# Substitutions in an antibody Fv against KhpA

Target, the RNA-binding protein KhpA from Bacillaceae: MLKELVVTIARSLVDHPDDVDVQEEEVDGMTVFTLSVHEEDIGKVIGKSGRVANAIRNVLTAANRNQGKVRLNIAD

Starting Fv: VH: EVQLVESGGGLVQPGGSLRLSCAASGFSLNYGRINWVRQAPGKGLEWVSWIYIIVELIYYADSVKGRFTISRDNAKNSLSLQMNSLRDEDTAVYYCARLRKYVPPGREGVWGQGTTVTVSS VL: DIQMTQSPSSVSASVGDRVTITCRASQGILRFLAWYQQKPGKAPKFLIYAASKLASGVPSRFSGSGSGTDFTLTISSLQPEDFATYYCLQTFNETFTFGGGTKVEIK

Folding the sequences together gives this model.
Amino acid sequence: MLKELVVTIARSLVDHPDDVDVQEEEVDGMTVFTLSVHEEDIGKVIGKSGRVANAIRNVLTAANRNQGKVRLNIAD
Amino acid sequence: EVQLVESGGGLVQPGGSLRLSCAASGFSLNYGRINWVRQAPGKGLEWVSWIYIIVELIYYADSVKGRFTISRDNAKNSLSLQMNSLRDEDTAVYYCARLRKYVPPGREGVWGQGTTVTVSS
Amino acid sequence: DIQMTQSPSSVSASVGDRVTITCRASQGILRFLAWYQQKPGKAPKFLIYAASKLASGVPSRFSGSGSGTDFTLTISSLQPEDFATYYCLQTFNETFTFGGGTKVEIK
């Protein structure tokens, strides 16, 4: 499941893994994952120049195997 | 005691430049999106730009892209907005504000009182 | 870019009236929508985050609803201090957008 993949990745990136929450929803035929983390961990999941967030997005796109569009939004 | 204070507003001719500052007290500007939002006389709010210092991300509204540059000031815990090639439509009160995308604003979800920029012949 | 269409542009109402303000997004934004109140000569004040959740200290007569493209701010019983202009803000993508504002005038 893509949701569990986002949870697993986020928990390994953060200092407060018990605060990781992921909500999965559809918008206009696109699956959107909203990732919430501890306030001190937001920078860790975004990364400099958005590099970490984009890496997560790339993994999700590859794992979805052309089953439609997926998007990651970070709640901050 | 959490506060944002804008400064540097004034009168400038079209084509001119002006540099605004946003200074924070009681919290660090390094974390979160610090925004510039402007309001022309008698008009609504218009988002201009945000910077997220610690992740080195900056975004601009199309109306100012290429003319405005947001950056960290040499002074500790402050930001600058360098405004070049100013136009009449840039006349506004300029606010700096910490805006959140989805979570409650907390005590650091503050707005400054604004600084006025007038672009006039 | 996501456009935010806010209506009405103004409304005149009496103390005690129910006032409803709407915002429509040009595309789905889930619940990435906030509401702000601004009184003349003042900086905006945060009211609602995540489309429907009240910020701390905001009176319970304010409520927000909606998800996707259509959103409402409701004041259930208008008070004299609610005379202000109200703005929605989308934060779904990286370039934020305010609605055009709704001026609430007390009759």
């Amino acid at each position: 499941m893509l949701k569990e993949l986002v949870v697993t990745i986020a928990r390994s990136l953060v200092d407060h893994p018990d605060d990781v929450d992921v909500q999965e929803e559809e918008v206009d035929g696109m699956t959107v994952f909203t990732l919430s983390v501890h306030e001190e961990d937001i920078g860790k999941v975004i990364g400099k120049s958005g590099r970490v967030a984009n890496a997560i997005r790339n993994v999700l796109t590859a794992a979805n195997r052309n089953q439609g569009k997926v998007r990651l939004n970070i709640a901050d | 005691e959490v506060q944002l204070v804008e400064s540097g507003g004034g009168l400038v001719q079209p084509g001119g430049s002006l540099r605004l500052s946003c200074a924070a007290s009681g919290f660090s500007l390094n974390y979160g999106r610090i925004n510039w939002v402007r309001q022309a006389p008698g008009k609504g709010l218009e988002w201009v730009s945000w910077i997220y210092i610690i992740v080195e991300l900056i975004y601009y509204a199309d109306s100012v892209k290429g003319r405005f540059t947001i950056s960290r000031d040499n002074a500790k815990n402050s930001l600058s907005l360098q405004m070049n090639s100013l136009r009449d439509e840039d006349t506004a009160v300029y606010y700096c504000a910490r805006l959140r995308k989805y979570v409650p604003p907390g005590r650091e979800g503050v707005w400054g009182q604004g600084t006025t920029v007038t672009v006039s012949s | 870019d996501i456009q935010m269409t806010q209506s009405p542009s103004s409304v005149s109402a009496s103390v005690g009236d129910r006032v409803t303000i709407t915002c429509r997004a040009s595309q789905g934004i889930l619940r990435f929508l906030a509401w702000y109140q601004q009184k003349p000569g003042k900086a905006p004040k945060f009211l609602i985050y995540a489309a429907s959740k009240l910020a701390s200290g905001v009176p319970s007569r304010f409520s927000g609803s909606g998800s996707g493209t259509d959103f409402t701010l409701t004041i259930s019983s208008l008070q004299p201090e609610d005379f202000a202009t109200y703005y929605c803000l989308q934060t779904f993508n990286e370039t934020f957008t305010f609605g055009g504002g709704t001026k609430v005038e007390i009759k």

Binder residues carry HC (heavy chain) or LC (light chain), and unprefixed residues are the target's. Numbering is sequential along each chain, not an antibody scheme. Nothing here is measured: all structures and effects on binding are a model's predictions.

The site spans strands bearing E25, V27, R71 and N73, a helical stretch from E39 to I46, the following loop, and the terminal D76. At the start, HC sits against the helix, loop and terminus, while LC covers the strands. Each mutant is built on and compared with the reference, the best design so far.

## HC Y52->R

HC Y52, in CDR-H2, rests against I42 and I46. How does the arginine mutant compare with the reference in affinity?

Prediction: It outperforms the reference.

The pose shifts, and HC R52 keeps the I46 contact while forming a salt bridge with D76. A second positive charge, alongside HC R33, probably suits this acidic terminus. The substitution is carried forward.

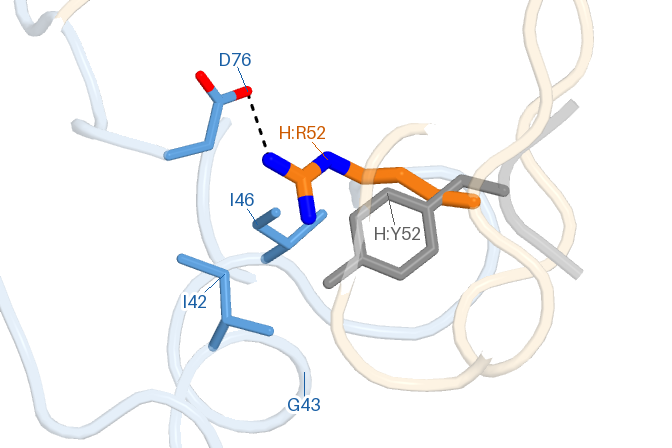
HC Y52->R with I42, G43, I46 and D76, showing the old side chain in gray, the new in orange and target residues in blue. Throughout, dashed lines are the polar contacts of just the one model drawn; some don't hold up in repeat predictions, and the text doesn't count them.

## HC P104->R

HC P104, in CDR-H3, only grazes D76. In what direction, if any, would arginine move binding?

Prediction: Downward.

HC R104 lies against S36 and hydrogen-bonds to the V37 backbone. These gains do not explain the decline, though losing proline's rigidity may carry a cost. The reference stands.

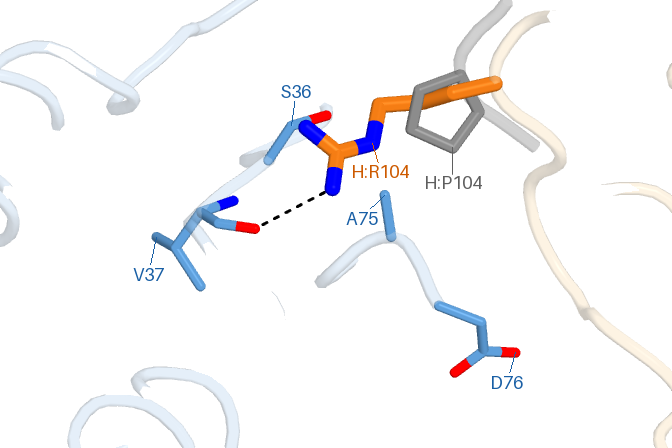
HC P104->R with S36, V37, A75 and D76.

## HC E56->W

HC E56, in CDR-H2, lies against K48 and forms a salt bridge with it. How would you describe the impact of tryptophan on binding?

Prediction: Strongly negative, most likely.

HC W56 merely brushes S49. The bulky, neutral ring apparently offers nothing to replace the charge pair. Glutamate stays.

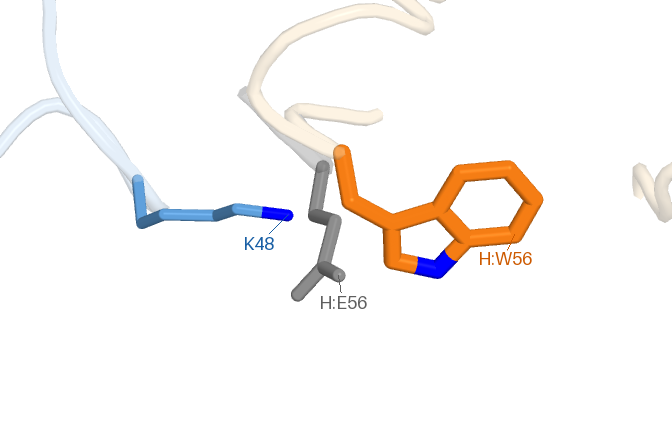
HC E56->W with K48.

## HC Y31->K

HC Y31, in CDR-H1, leans on E39 and E40. Were the binder to carry lysine here, how would it fare?

Prediction: Likely on par with the reference.

Despite the nearby acids, HC K31 finds no lasting partner. The pose shifts, bringing HC R52 against I42 and HC K101 against D76, which may offset the loss. The substitution is not kept.

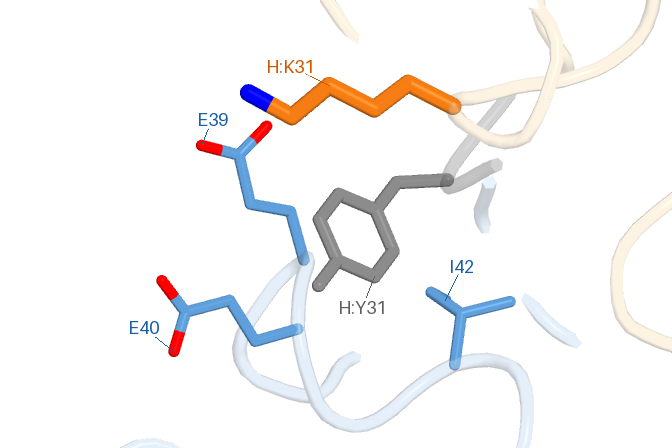
HC Y31->K with E39, E40 and I42.

## HC K101->F and LC N93->D

HC K101, in CDR-H3, makes a backbone hydrogen bond to D76 and sits near the like-charged R71. LC N93, in CDR-L3, has no stable contact. What do phenylalanine and aspartate, respectively, do to affinity?

Prediction: They reduce it.

HC F101 hardly reaches D76, while LC D93 forms a salt bridge with R71. The pose shifts, and packing is lost between HC E56 and K48 and between HC Y102 and T34. That may outweigh the new bridge, but neither substitution can be blamed alone. The pair is dropped.

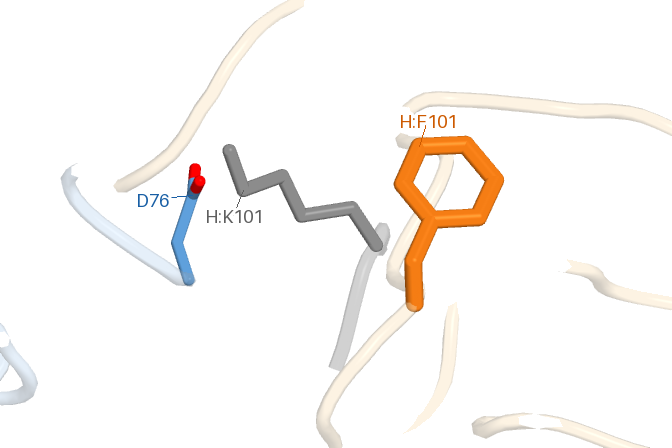
HC K101->F with D76, the old binder overlaid on the new pose.

## LC R31->P

LC R31, in CDR-L1, forms a salt bridge with E25 and touches V27. Is the proline mutant a stronger binder than the reference, or a weaker one?

Prediction: A weaker one.

LC P31 scarcely meets E25, and the hydrogen bond from LC S67 to D28 disappears. Losing the charge is a likely cause, and proline may also constrain the loop. Arginine stays.

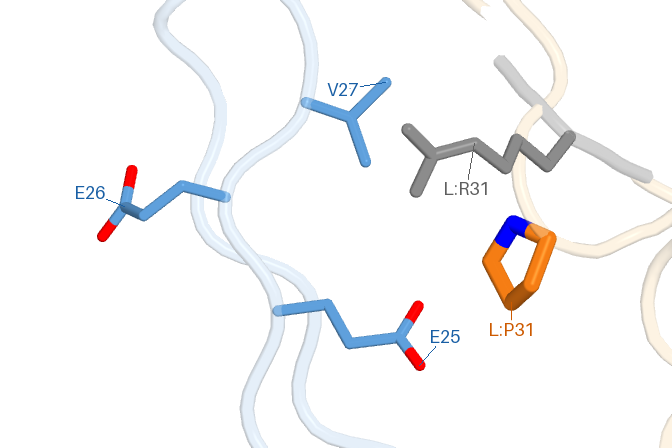
LC R31->P with E25, E26 and V27.

## HC R33->E and LC L30->Q

HC R33, in CDR-H1, forms a salt bridge with D76, and LC L30, in CDR-L1, rests on V27 and M30. How does this double mutant compare with the reference in affinity?

Prediction: It falls far short.

The model cannot place the binder reliably, so the new contacts are unknown. Glutamate plausibly repels D76, and polar glutamine may suit the hydrophobic patch poorly, but their effects cannot be separated. Neither is kept.

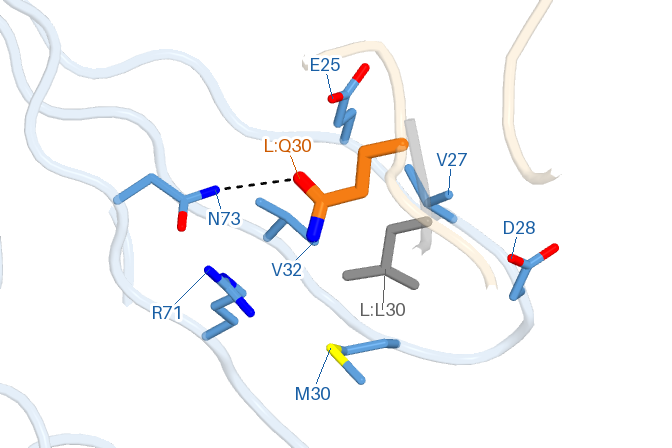
LC L30->Q with E25, V27, D28, M30, V32, R71 and N73.

## HC R33->H and LC F32->E

HC R33 pairs with D76, while LC F32, in CDR-L1, lies against R71 and N73. In what direction, if any, would these substitutions move binding?

Prediction: No direction; it stays about where it is.

HC H33 only skims D76, but LC E32 gains a salt bridge with R71 and a hydrogen bond to N73. HC Y102 also bonds to N73. Gains on this strand may balance the loss at the terminus. The reference is unchanged.

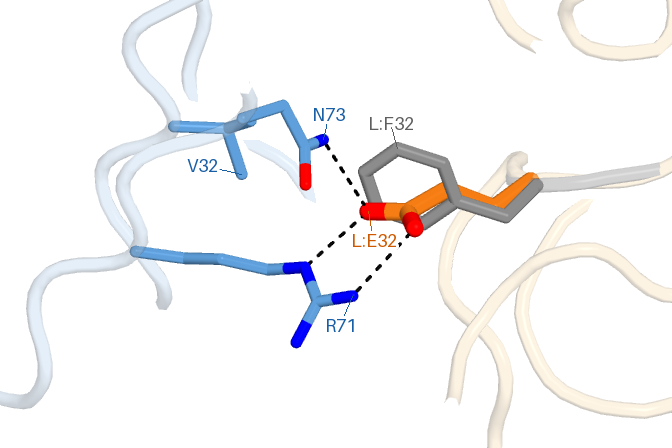
LC F32->E with V32, R71 and N73.

## HC V55->T

HC V55, in CDR-H2, nestles against G43, I46 and G47, and its backbone hydrogen-bonds to that of S49. How would you describe the impact of threonine on binding?

Prediction: Negligible, most likely.

HC T55 retains all these contacts except G43. Threonine has nearly the same branched shape as valine, which probably lets it fit. Valine stays.

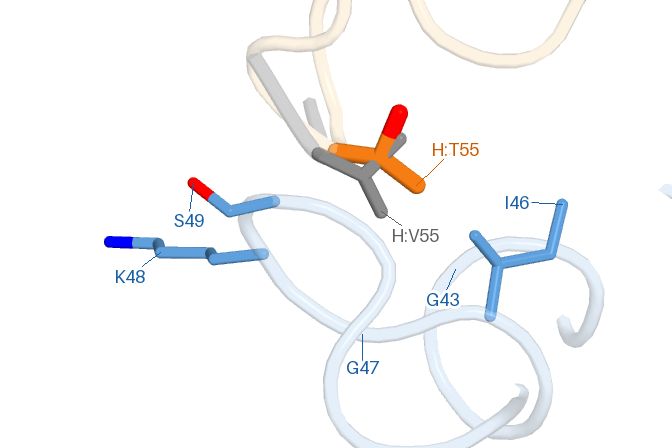
HC V55->T with G43, I46, G47, K48 and S49.

## LC L30->I

LC L30 touches V27 and M30. Were the binder to carry isoleucine here, how would it fare?

Prediction: Likely worse than the reference.

LC I30 contacts E25, V27 and V32 but leaves M30. Nearby, LC R31 loses its packing with V27, and LC F32 with R71. Branching closer to the backbone may unsettle these neighbours. Leucine stays.

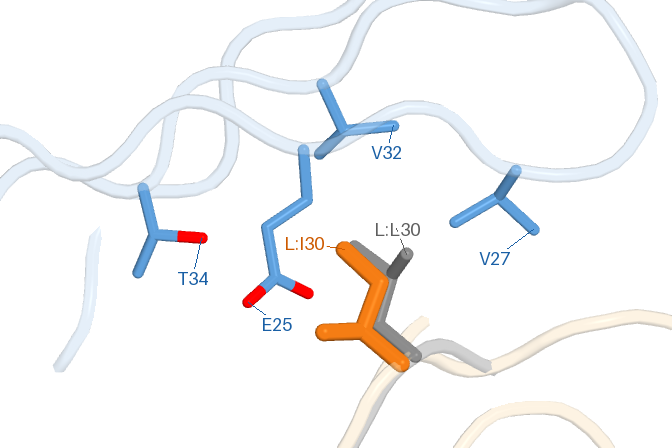
LC L30->I with E25, V27, V32 and T34, the old binder overlaid on the new pose.

## HC S28->D and LC R31->K

HC S28, in CDR-H1, has no persistent target contact, while LC R31 engages E25 and V27. What do these substitutions do to affinity?

Prediction: They leave it essentially alone.

HC D28 also finds no partner. LC K31 loses V27 but preserves the E25 salt bridge, suggesting that positive charge is the main need there. The pair is not carried forward.

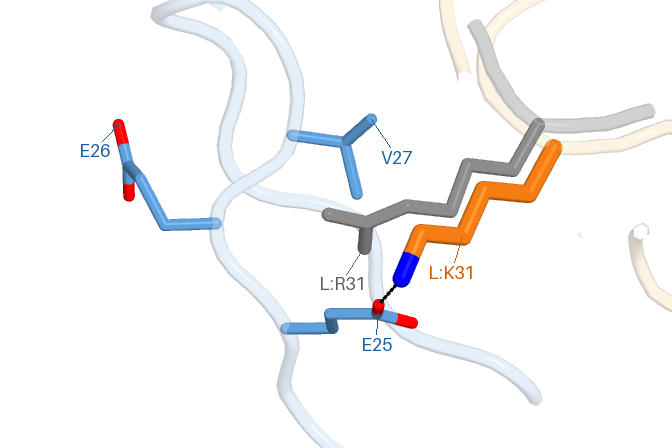
LC R31->K with E25, E26 and V27.

## HC K101->F and HC P104->R

HC K101 sits near R71 and bonds to D76 through its backbone, while HC P104 grazes D76. Which better describes this double mutant: a stronger binder than the reference, or a weaker one?

Prediction: A stronger binder.

HC F101 makes little contact with D76, and HC R104 hydrogen-bonds to S36 and the D19 backbone. Since HC P104->R alone is unfavorable, its effect seems to depend on its neighbour. Removing the lysine may ease repulsion from R71 and let the loop place the arginine better. Both substitutions enter the reference.

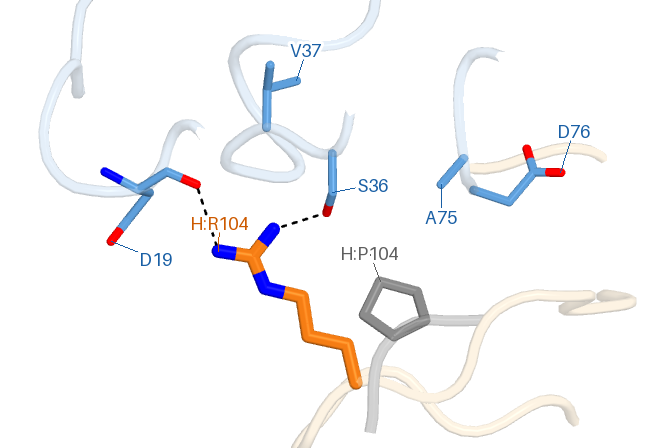
HC P104->R with D19, S36, V37, A75 and D76.

## LC F32->W

LC F32 rests on R71 and N73. How does the tryptophan mutant compare with the reference in affinity?

Prediction: It falls short of the reference.

LC W32 touches V32 and N73 and hydrogen-bonds to the latter, but leaves R71. HC R100 also loses its packing with D76. The larger ring may fit this surface less well. Phenylalanine stays.

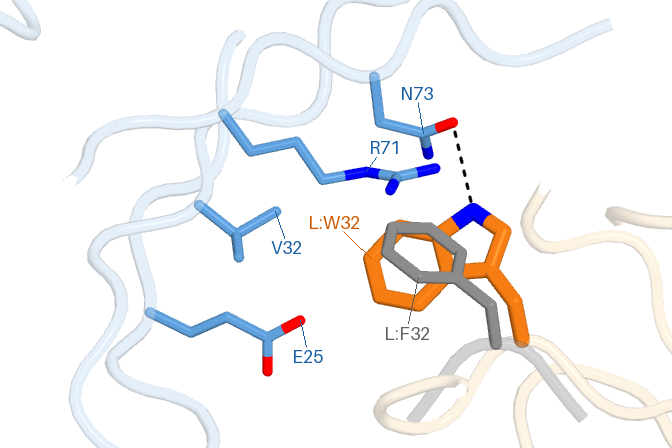
LC F32->W with E25, V32, R71 and N73.

## LC F32->D

Here aspartate replaces the same ring over R71 and N73. In what direction, if any, would it move binding?

Prediction: Neither up nor down appreciably.

LC D32 forms a salt bridge with R71. As the earlier glutamate suggested, charge pairing can apparently stand in for aromatic packing here. The reference stands.

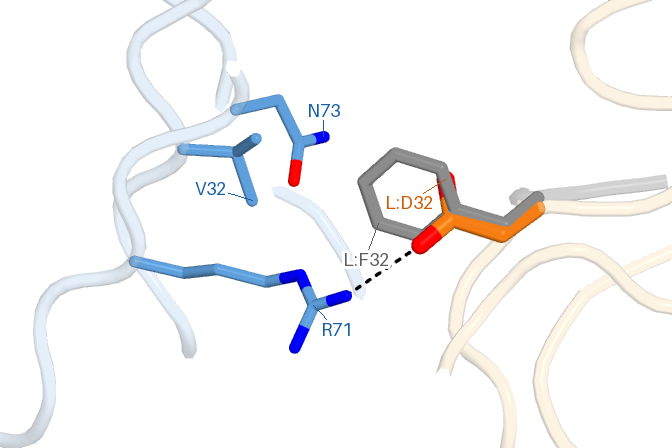
LC F32->D with V32, R71 and N73.

## HC V55->Y

HC V55 fits against G43, I46 and G47, with its backbone bonded to S49. How would you describe the impact of tyrosine on binding?

Prediction: Very negative, most likely.

HC Y55 keeps G43 and the S49 bond, and adds a hydrogen bond to the G43 backbone. However, it loses I46 and G47, and HC E56 no longer lies against K48. The ring is probably too large for this close approach to the target's backbone. Valine stays.

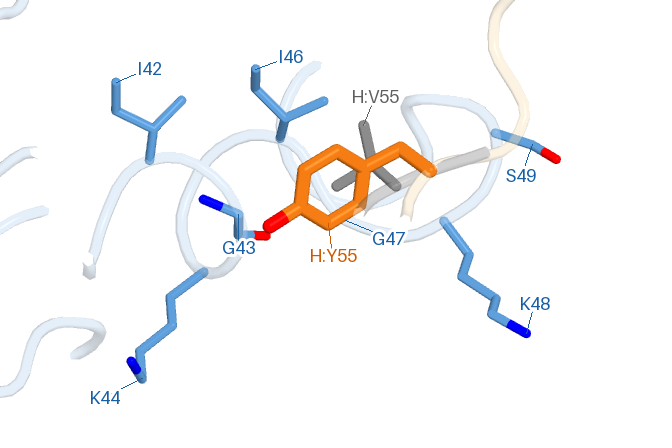
HC V55->Y with I42, G43, K44, I46, G47, K48 and S49.

## HC R107->Y and LC F32->W

HC R107, in CDR-H3, hydrogen-bonds to the V37 backbone and lies along H38 and E39. LC F32 contacts R71 and N73. Were the binder to carry both substitutions, how would it fare?

Prediction: Likely worse than the reference.

HC Y107 has no stable contact, and LC W32 only brushes T34. The pose shifts, breaking the salt bridge between HC E56 and K48. Because LC F32->W is unfavorable alone, the tyrosine's share is uncertain. Neither is kept.

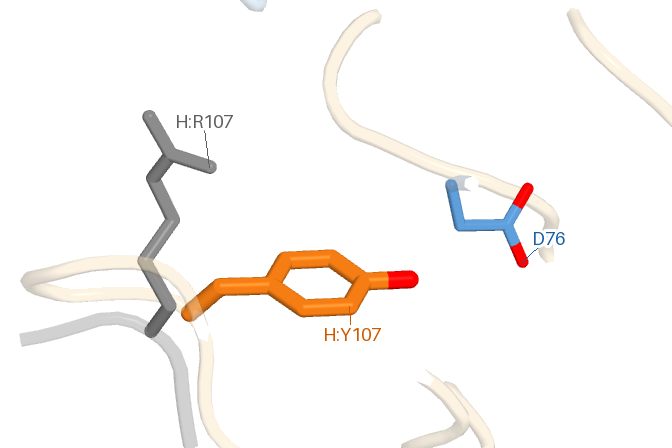
HC R107->Y with D76, the old binder overlaid on the new pose.

## HC S28->D

HC S28 makes no lasting contact with the target. What does aspartate here, on its own, do to affinity?

Prediction: It raises it.

HC D28 has no steady partner either, so contacts do not explain the gain. Long-range electrostatics or loop shape could contribute. Its earlier neutral showing involves LC R31->K and a different CDR-H3, so the benefit may depend on context. The substitution is carried forward.

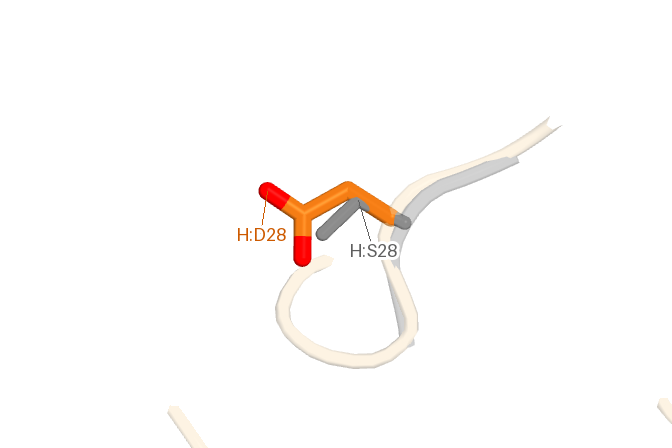
HC S28->D, with no target residue near enough to draw.

## The resulting design

The best design carries HC S28->D, HC Y52->R, HC K101->F and HC P104->R. It is predicted to bind far better than the starting Fv, with a confidently modelled interface.

Final Fv: VH: EVQLVESGGGLVQPGGSLRLSCAASGFDLNYGRINWVRQAPGKGLEWVSWIRIIVELIYYADSVKGRFTISRDNAKNSLSLQMNSLRDEDTAVYYCARLRFYVRPGREGVWGQGTTVTVSS VL: DIQMTQSPSSVSASVGDRVTITCRASQGILRFLAWYQQKPGKAPKFLIYAASKLASGVPSRFSGSGSGTDFTLTISSLQPEDFATYYCLQTFNETFTFGGGTKVEIK

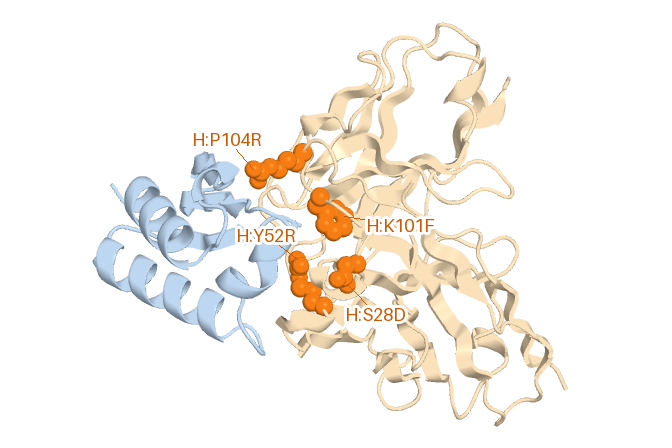
The final complex, with the target in pale blue, the binder in pale orange and side chains that differ from the start as orange spheres.

## What this target wants from a binder

The predictions favor positive side chains facing the target's acids: HC R33 and HC R52 at D76, HC R100 at E39, and arginine or perhaps lysine at LC position 31 for E25. K48 calls for the opposite charge, supplied by HC E56.

For packing, they favor a small branched residue at HC position 55 and leucine at LC position 30. LC position 32 does best engaging R71, through phenylalanine or an acid. In CDR-H3, HC F101 and HC R104 are favored together. HC Y102, HC R107 and LC F92 also carry modelled contacts, though none is tested alone, and HC D28 appears to help without any.

The predictions argue against large rings at HC positions 55 and 56, tryptophan at LC position 32, proline at LC position 31, and combining HC R33->E with LC L30->Q. A new hydrogen bond or salt bridge does not guarantee better predicted binding, especially when neighbouring contacts are lost.